The target is a VOC domain-containing protein.

Target sequence: MVTNVNHLHIKTADPGKTAQWFVKNLGAKIAAENRSGERVSFRLDLHGLALNVTDFIEGQKLGQHYGMEHLALDTDDIAGEVKRLKAAGARILEERQLPDGRHVCFFEGPEGVRLEVMEVLK

Starting binder: QLSPEERRRAEARDMLYAFEGGDDRDYVAEIERSNDPELIAIMQILLDFVRARAPDSPNYARLAEWLERKLAARGAN

This is the structural model for those sequences.
Amino acid sequence: MVTNVNHLHIKTADPGKTAQWFVKNLGAKIAAENRSGERVSFRLDLHGLALNVTDFIEGQKLGQHYGMEHLALDTDDIAGEVKRLKAAGARILEERQLPDGRHVCFFEGPEGVRLEVMEVLK
Amino acid sequence: QLSPEERRRAEARDMLYAFEGGDDRDYVAEIERSNDPELIAIMQILLDFVRARAPDSPNYARLAEWLERKLAARGAN
Repeated sequence: MVTNVNHLHIKTADPGKTAQWFVKNLGAKIAAENRSGERVSFRLDLHGLALNVTDFIEGQKLGQHYGMEHLALDTDDIAGEVKRLKAAGARILEERQLPDGRHVCFFEGPEGVRLEVMEVLK
Repeated sequence: QLSPEERRRAEARDMLYAFEGGDDRDYVAEIERSNDPELIAIMQILLDFVRARAPDSPNYARLAEWLERKLAARGAN
């Protein structure tokens, strides 16, 4: 029986830079840092989601481009979040209002990951 | 082996999930451009789902109003 979500994993050429981007821009906290030689990896706590940030292991190749398309995060202040993201230099992909009245914003994170902040569904 | 009504209800539920998650763009585009009676029937079922939630949710209430406008625009012509 599946009992819970364990984590999301991001592969990046620069785990330290990527981890700090999530800390600075999306309020993540570093839960663990592991070093093996010059390799470093991080586990972040992103508002309760465990987020692993690592380089490729030796010989790893990425699969198909289909699959997970984006990560969506709730906000209680969409205007403030979008203002902060723009000031931080994040590339805004789209801003719109949903038919249910909520505003959303899509933007790029490290490695071109597609991210979304959206108003909490009330 | 779904009946036609069961299939429409399943599709309306998929649409509801898409609207709730903000993944509604393709559905909105189809709603804007199509007068397919099957789509209209599915939209009415979706509206029933949304109306059931509307008394306790300003977002579902707003979505119900949006759907009502889209359905009324078709009936007006």

Every structure and every change in binding here comes from a computational model judging predicted interfaces, not from measurement.

## Variant D23V

The D23V variant's engagement with the target likely fades relative to the starting design. The binder's D23 sits in a loop and only grazes target H70, yet with valine the model cannot place the binder reliably. So faint a contact does not explain this; a β-branched, nonpolar residue may suit the loop poorly.

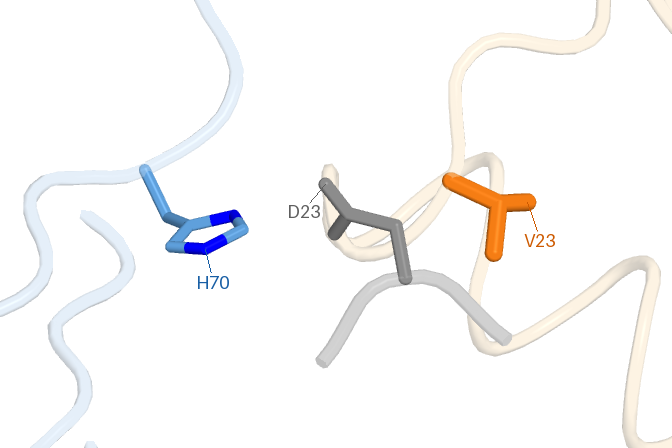
D23V near target H70, with the old side chain in gray, the new one in orange and target residues in blue. The close-ups each come from a single predicted structure, whose polar contacts are dashed; the text goes by what most predictions agree on, which may be fewer bonds.

## Variant N59D

Against the current lead, still the starting design, N59D ranks lower for predicted binding. The binder's N59, in helix 4, hydrogen-bonds to the backbone of target D100 and K122 and rests against D100, R102 and L121. With aspartate, no dependable pose emerges. The replacement removes the amide's hydrogen-bond donor and brings a negative charge close to target D100, either of which could be costly.

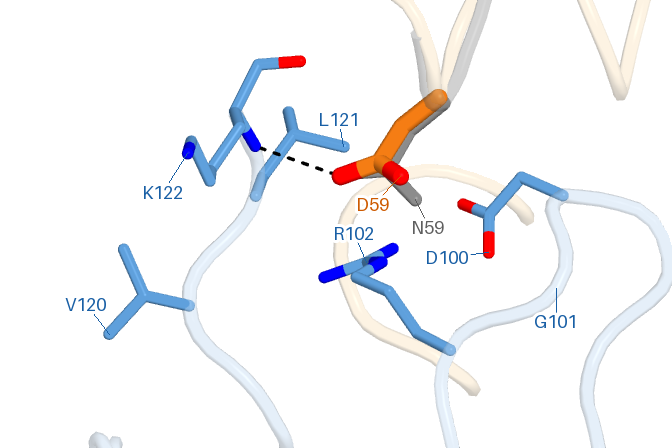
N59D beside target D100, R102, L121 and K122.

## Variant G22M

G22M is predicted to show weaker binding than the current lead. The binder's G22 is a loop residue whose backbone hydrogen-bonds to target R96, and the methionine variant has no well-defined placement. Glycine may allow a backbone shape or a close approach that a long side chain prevents.

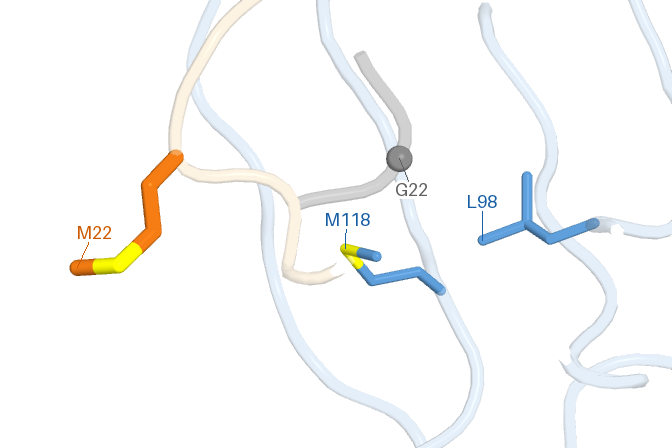
G22M laid onto the earlier design's pose, near target L98 and M118.

## Variant E20L

The E20L variant's affinity probably sinks below that of the current lead. The binder's E20, in helix 1, makes a backbone hydrogen bond to target R102; with leucine, the pose becomes uncertain. Leucine could in principle keep that bond, so the loss may instead reflect removing a negative charge near the arginine.

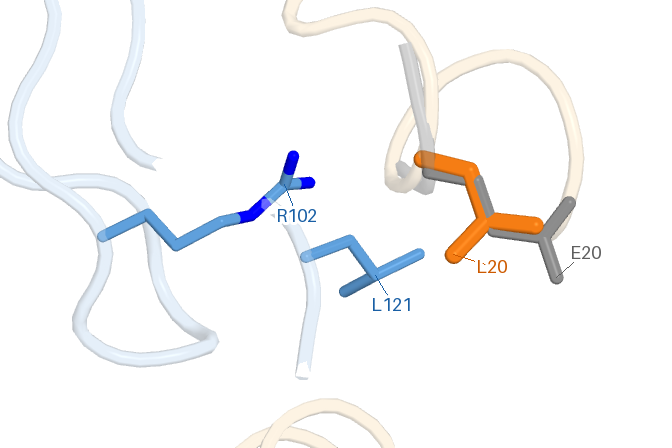
E20L laid onto the earlier design's pose, beside target R102 and L121.

## Variant D48A

The binder with D48A is a weaker predicted hit than the current lead. Its D48 lies in helix 3 and has no consistent contact with the target, but the alanine variant cannot be docked with confidence. The contacts offer no explanation.

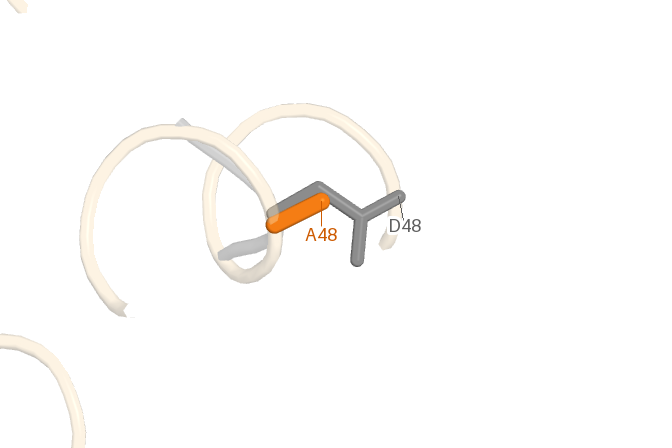
D48A laid onto the earlier design's pose, with no target residue close enough to draw.

## Variant G21K

With G21K, engagement with the target likely intensifies, and this variant becomes the current lead. The binder's G21, in helix 1, only brushes target R102 and M118, whereas lysine hydrogen-bonds to the backbone of target N6.

The pose also shifts. Binder D14 now meets target N34, binder D23 hydrogen-bonds to target N52, and binder D26 rests against target I57, while binder R62 loses target G101. The long, flexible lysine seems to carry a donor to a strand that glycine cannot reach, and the gain may owe as much to the new seating as to that bond.

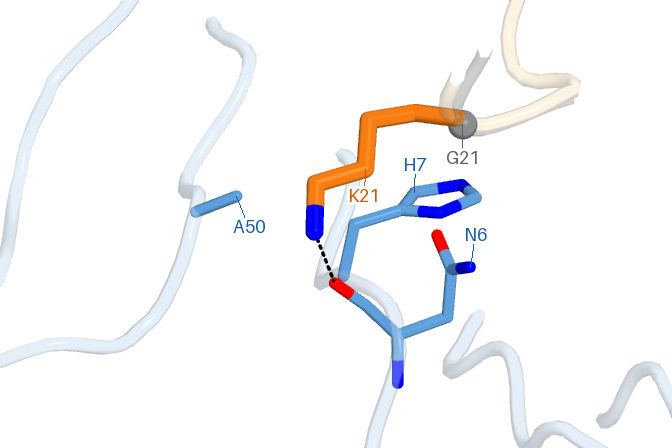
G21K with the old binder laid onto the new pose, near target N6, H7 and A50.

## Variant F19I

Benchmarked against the current lead, which now carries K21, F19I ranks lower for computed binding. The binder's F19, in helix 1, lies against target P99 and makes a backbone hydrogen bond to target R102. Isoleucine keeps the bond but loses the proline. The pose moves, and the contacts just gained by binder D14, D23 and D26 disappear. Aromatic rings sit well against proline, and hydrophobicity alone appears to be an insufficient substitute.

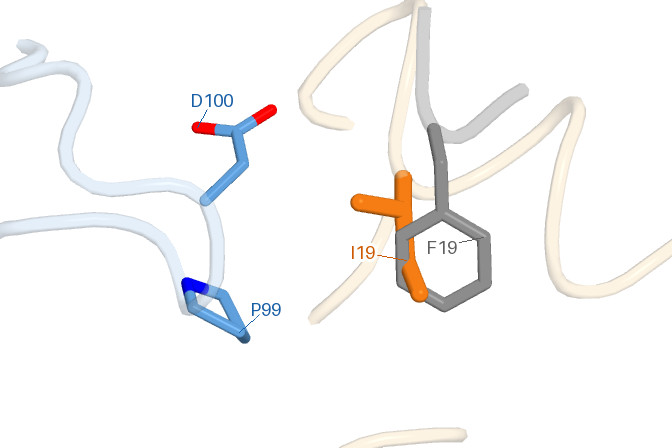
F19I beside target P99 and D100.

## Variant F19E

F19E is expected to show far weaker binding than the current lead. In place of the ring against target P99 and the backbone bond to target R102, the model finds no reliable arrangement. Glutamate gives up the aromatic surface, as isoleucine does, and also puts a negative charge near target D100, which may account for the larger drop.

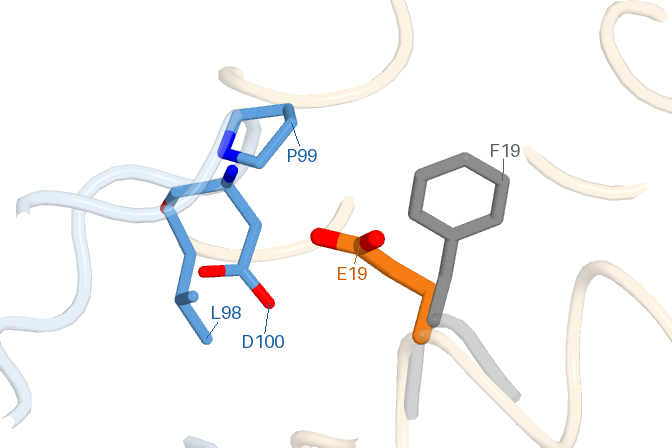
F19E laid onto the earlier design's pose, near target L98, P99 and D100.

## Variant R62Y

With R62Y, affinity probably falls far below that of the current lead. The binder's R62, in helix 4, rests against target D100, and the tyrosine variant has no trustworthy pose. No salt bridge is evident, but a flexible, positive side chain plausibly suits this acidic spot better than a bulky neutral ring.

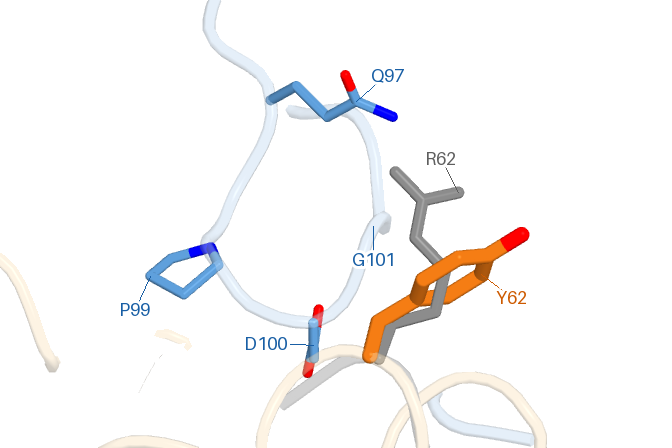
R62Y laid onto the earlier design's pose, near target P99, D100 and G101.

## Variant E20P

The binder with E20P is a much weaker predicted hit than the current lead. Here its E20 touches target L121 as well as bonding through its backbone to target R102; with proline, the placement is unresolved. Like leucine, proline removes the charge. It also lacks a backbone NH and probably distorts this part of helix 1.

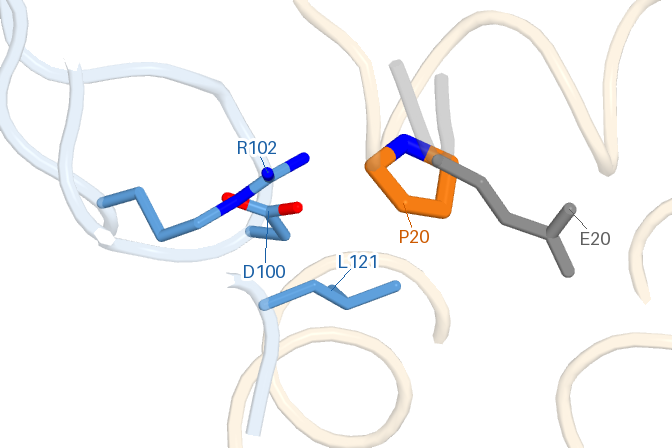
E20P laid onto the earlier design's pose, near target D100, R102 and L121.

## Variant I45E

The I45E variant's engagement with the target likely fades sharply. The binder's I45, in helix 3, makes no lasting target contact, yet glutamate leaves the complex poorly defined. The contacts do not account for this, though a charge in place of a hydrophobic residue could unsettle the binder's own fold.

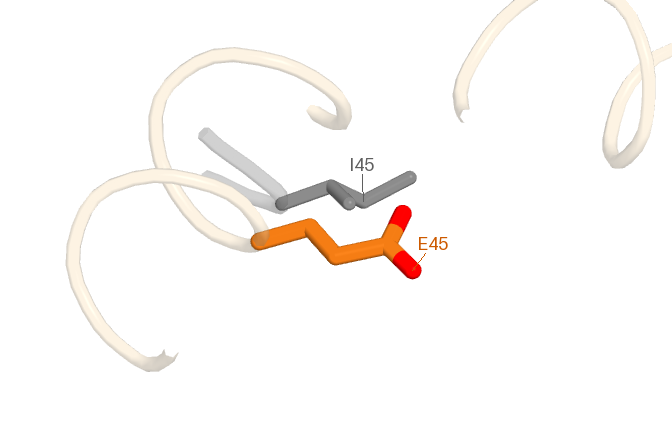
I45E laid onto the earlier design's pose, with no target residue within drawing range.

## Variant K21W

Set against the current lead, K21W ranks far lower for predicted binding. The binder's K21 hydrogen-bonds to the backbone of target N6, while the tryptophan variant finds no convincing pose. Size alone is evidently not what lysine contributes: a broad, rigid ring probably cannot follow the same path toward the target's strands.

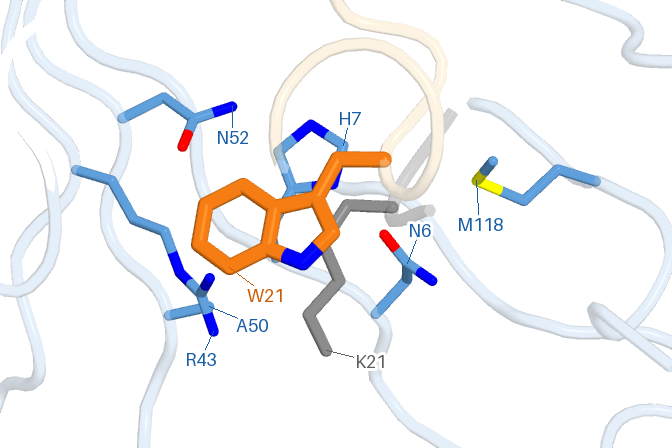
K21W among target N6, H7, R43, A50, N52 and M118.

## Variant N59H

N59H is predicted to have weaker binding than the current lead. Histidine keeps the binder in contact with target D100, R102 and L121, leans on target K122 and retains a hydrogen bond to its backbone. However, asparagine's bond to the D100 backbone is gone, as is the backbone-to-backbone bond with K122. Taken with N59D, this suggests that the site prefers the precise hydrogen bonding of a small, neutral amide.

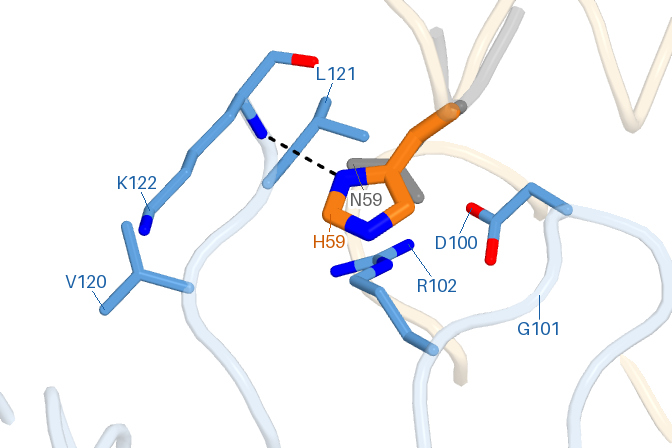
N59H beside target D100, R102, L121 and K122.

## Variant Y27F

The Y27F variant's affinity probably rises above that of the current lead, and it takes over, carrying K21 and F27 forward. The binder's Y27, in helix 2, only skims target N34. Phenylalanine settles against target N34, R35 and S36, and binder D14 gains a backbone hydrogen bond to N34. Dropping the hydroxyl apparently lets the ring lie closer to this strand, even though the strand's residues are polar.

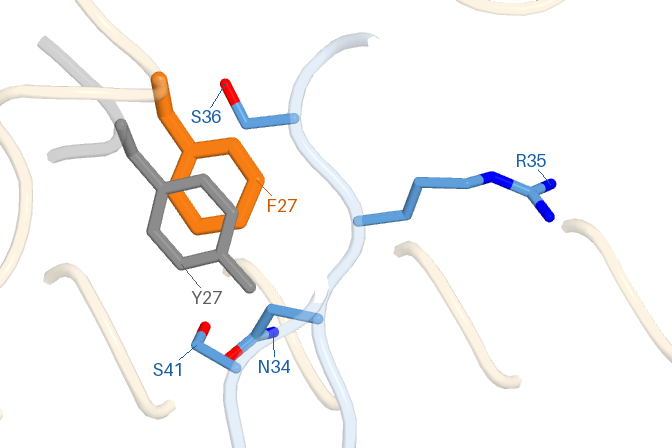
Y27F beside target N34, R35 and S36.

## Variant K21S

The binder with K21S is a far weaker predicted hit than the current lead. In this lead, K21 shows no firm bond to target N6 and only lightly touches target N6, H7, A50, N52, R102 and M118. Serine grazes just the last two, much as glycine did. Binder D14 also loses its backbone bond to target N34, and binder F27 loses target S36. With glycine, serine and tryptophan all behind lysine, the position seems to need slender reach and perhaps positive charge, beyond any single hydrogen bond.

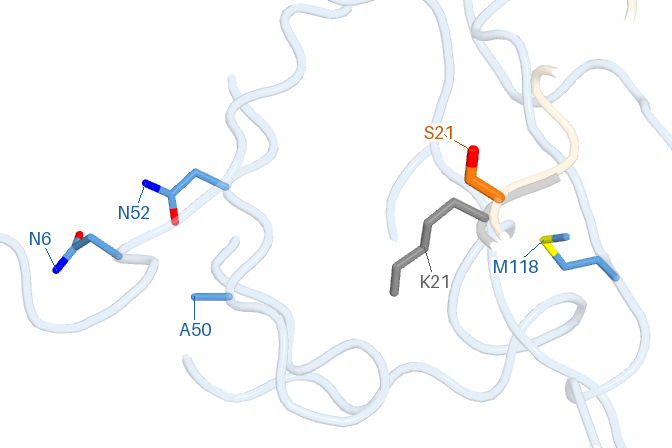
K21S near target N6, A50, N52 and M118.

## Variant D26G

With D26G, engagement with the target likely drops steeply. The binder's D26, in helix 2, makes a backbone hydrogen bond to target S36, whereas glycine holds no stable contact. Binder F27 and E30 also lose their contacts with S36, and binder D14 loses its backbone bond to target N34. Since the bond at position 26 uses the main chain, the damage may be indirect, with glycine loosening the helix that presents several contacts together.

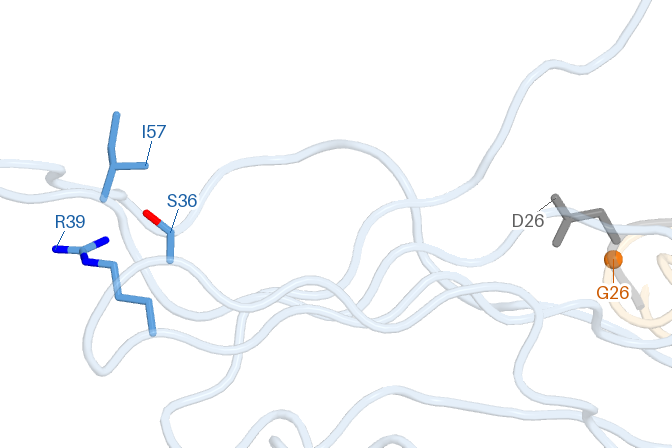
D26G near target S36, R39 and I57.

## Variant A29L

Compared with the current lead, A29L ranks far higher for predicted binding and is kept. The binder's A29, in helix 2, has no regular target contact, but leucine reaches E58 in a target loop. Binder K21 regains its hydrogen bond to the backbone of target N6, and binder N59 now rests against target K122 too. Leucine favors helices and can lie along the nonpolar stem of a glutamate, so it may both extend the interface and steady the pose.

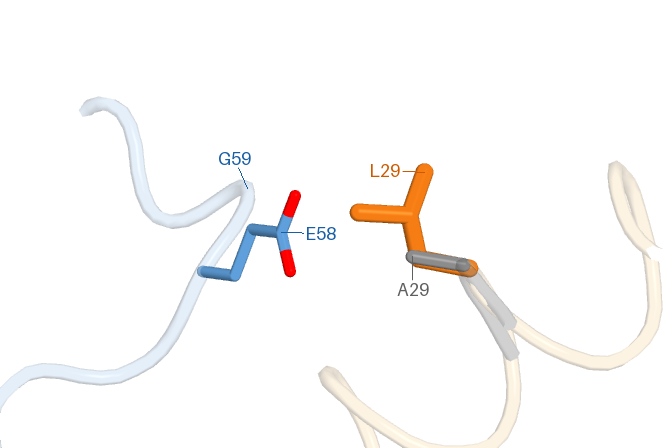
A29L beside target E58 and G59.

## The resulting design

The best design overall combines G21K, Y27F and A29L. It ranks far above the start for predicted binding, and its interface is modelled with confidence.

Final binder: QLSPEERRRAEARDMLYAFEKGDDRDFVLEIERSNDPELIAIMQILLDFVRARAPDSPNYARLAEWLERKLAARGAN

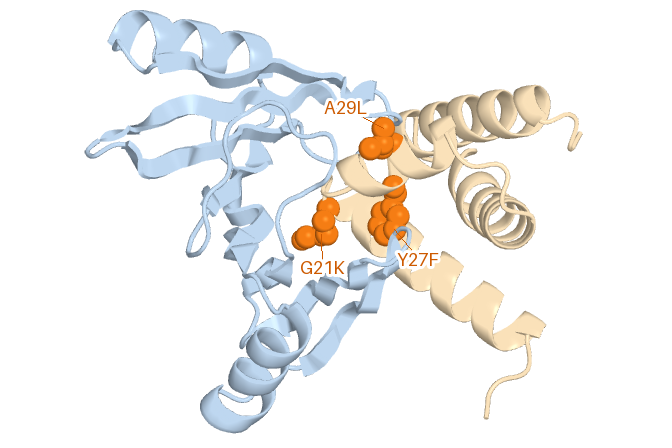
The whole final complex, with the target in pale blue, the binder in pale orange and the side chains that differ from the start as orange spheres.

## What this target wants

At the target's strands around N6, the predictions favor a long, flexible lysine at binder position 21 over glycine, serine or tryptophan. Along helix 2, they favor phenylalanine over tyrosine at 27, against target N34, and leucine over alanine at 29, against target E58. Binder D26 is worth keeping for its backbone bond to target S36.

At the target's stretch from P99 to R102 and its C-terminal end, the predictions favor a neutral amide at binder 59, bonding to the backbone of target D100 and K122, and arginine at 62 beside D100. They also favor glutamate at 20 and an aromatic ring at 19, although F19 keeps only its backbone bond to target R102 as a clear contact in the final model.

Other modelled contacts are untested by replacement. Binder D24, R25 and R33 form salt bridges with target R96, E94 and E58, respectively. Binder D14 and Y17 lie along the target strand around A32, binder L63 and W66 cover target P99, and binder Y60 meets target L121.

The predictions argue against new acidic side chains near target D100, proline at 20, glycine at 26, and nonpolar replacements for the binder's loop residues G22 and D23, the latter ending up paired with target R43 and N52. They also favor leaving binder I45 and D48 alone, since even positions away from the target can lower predicted binding.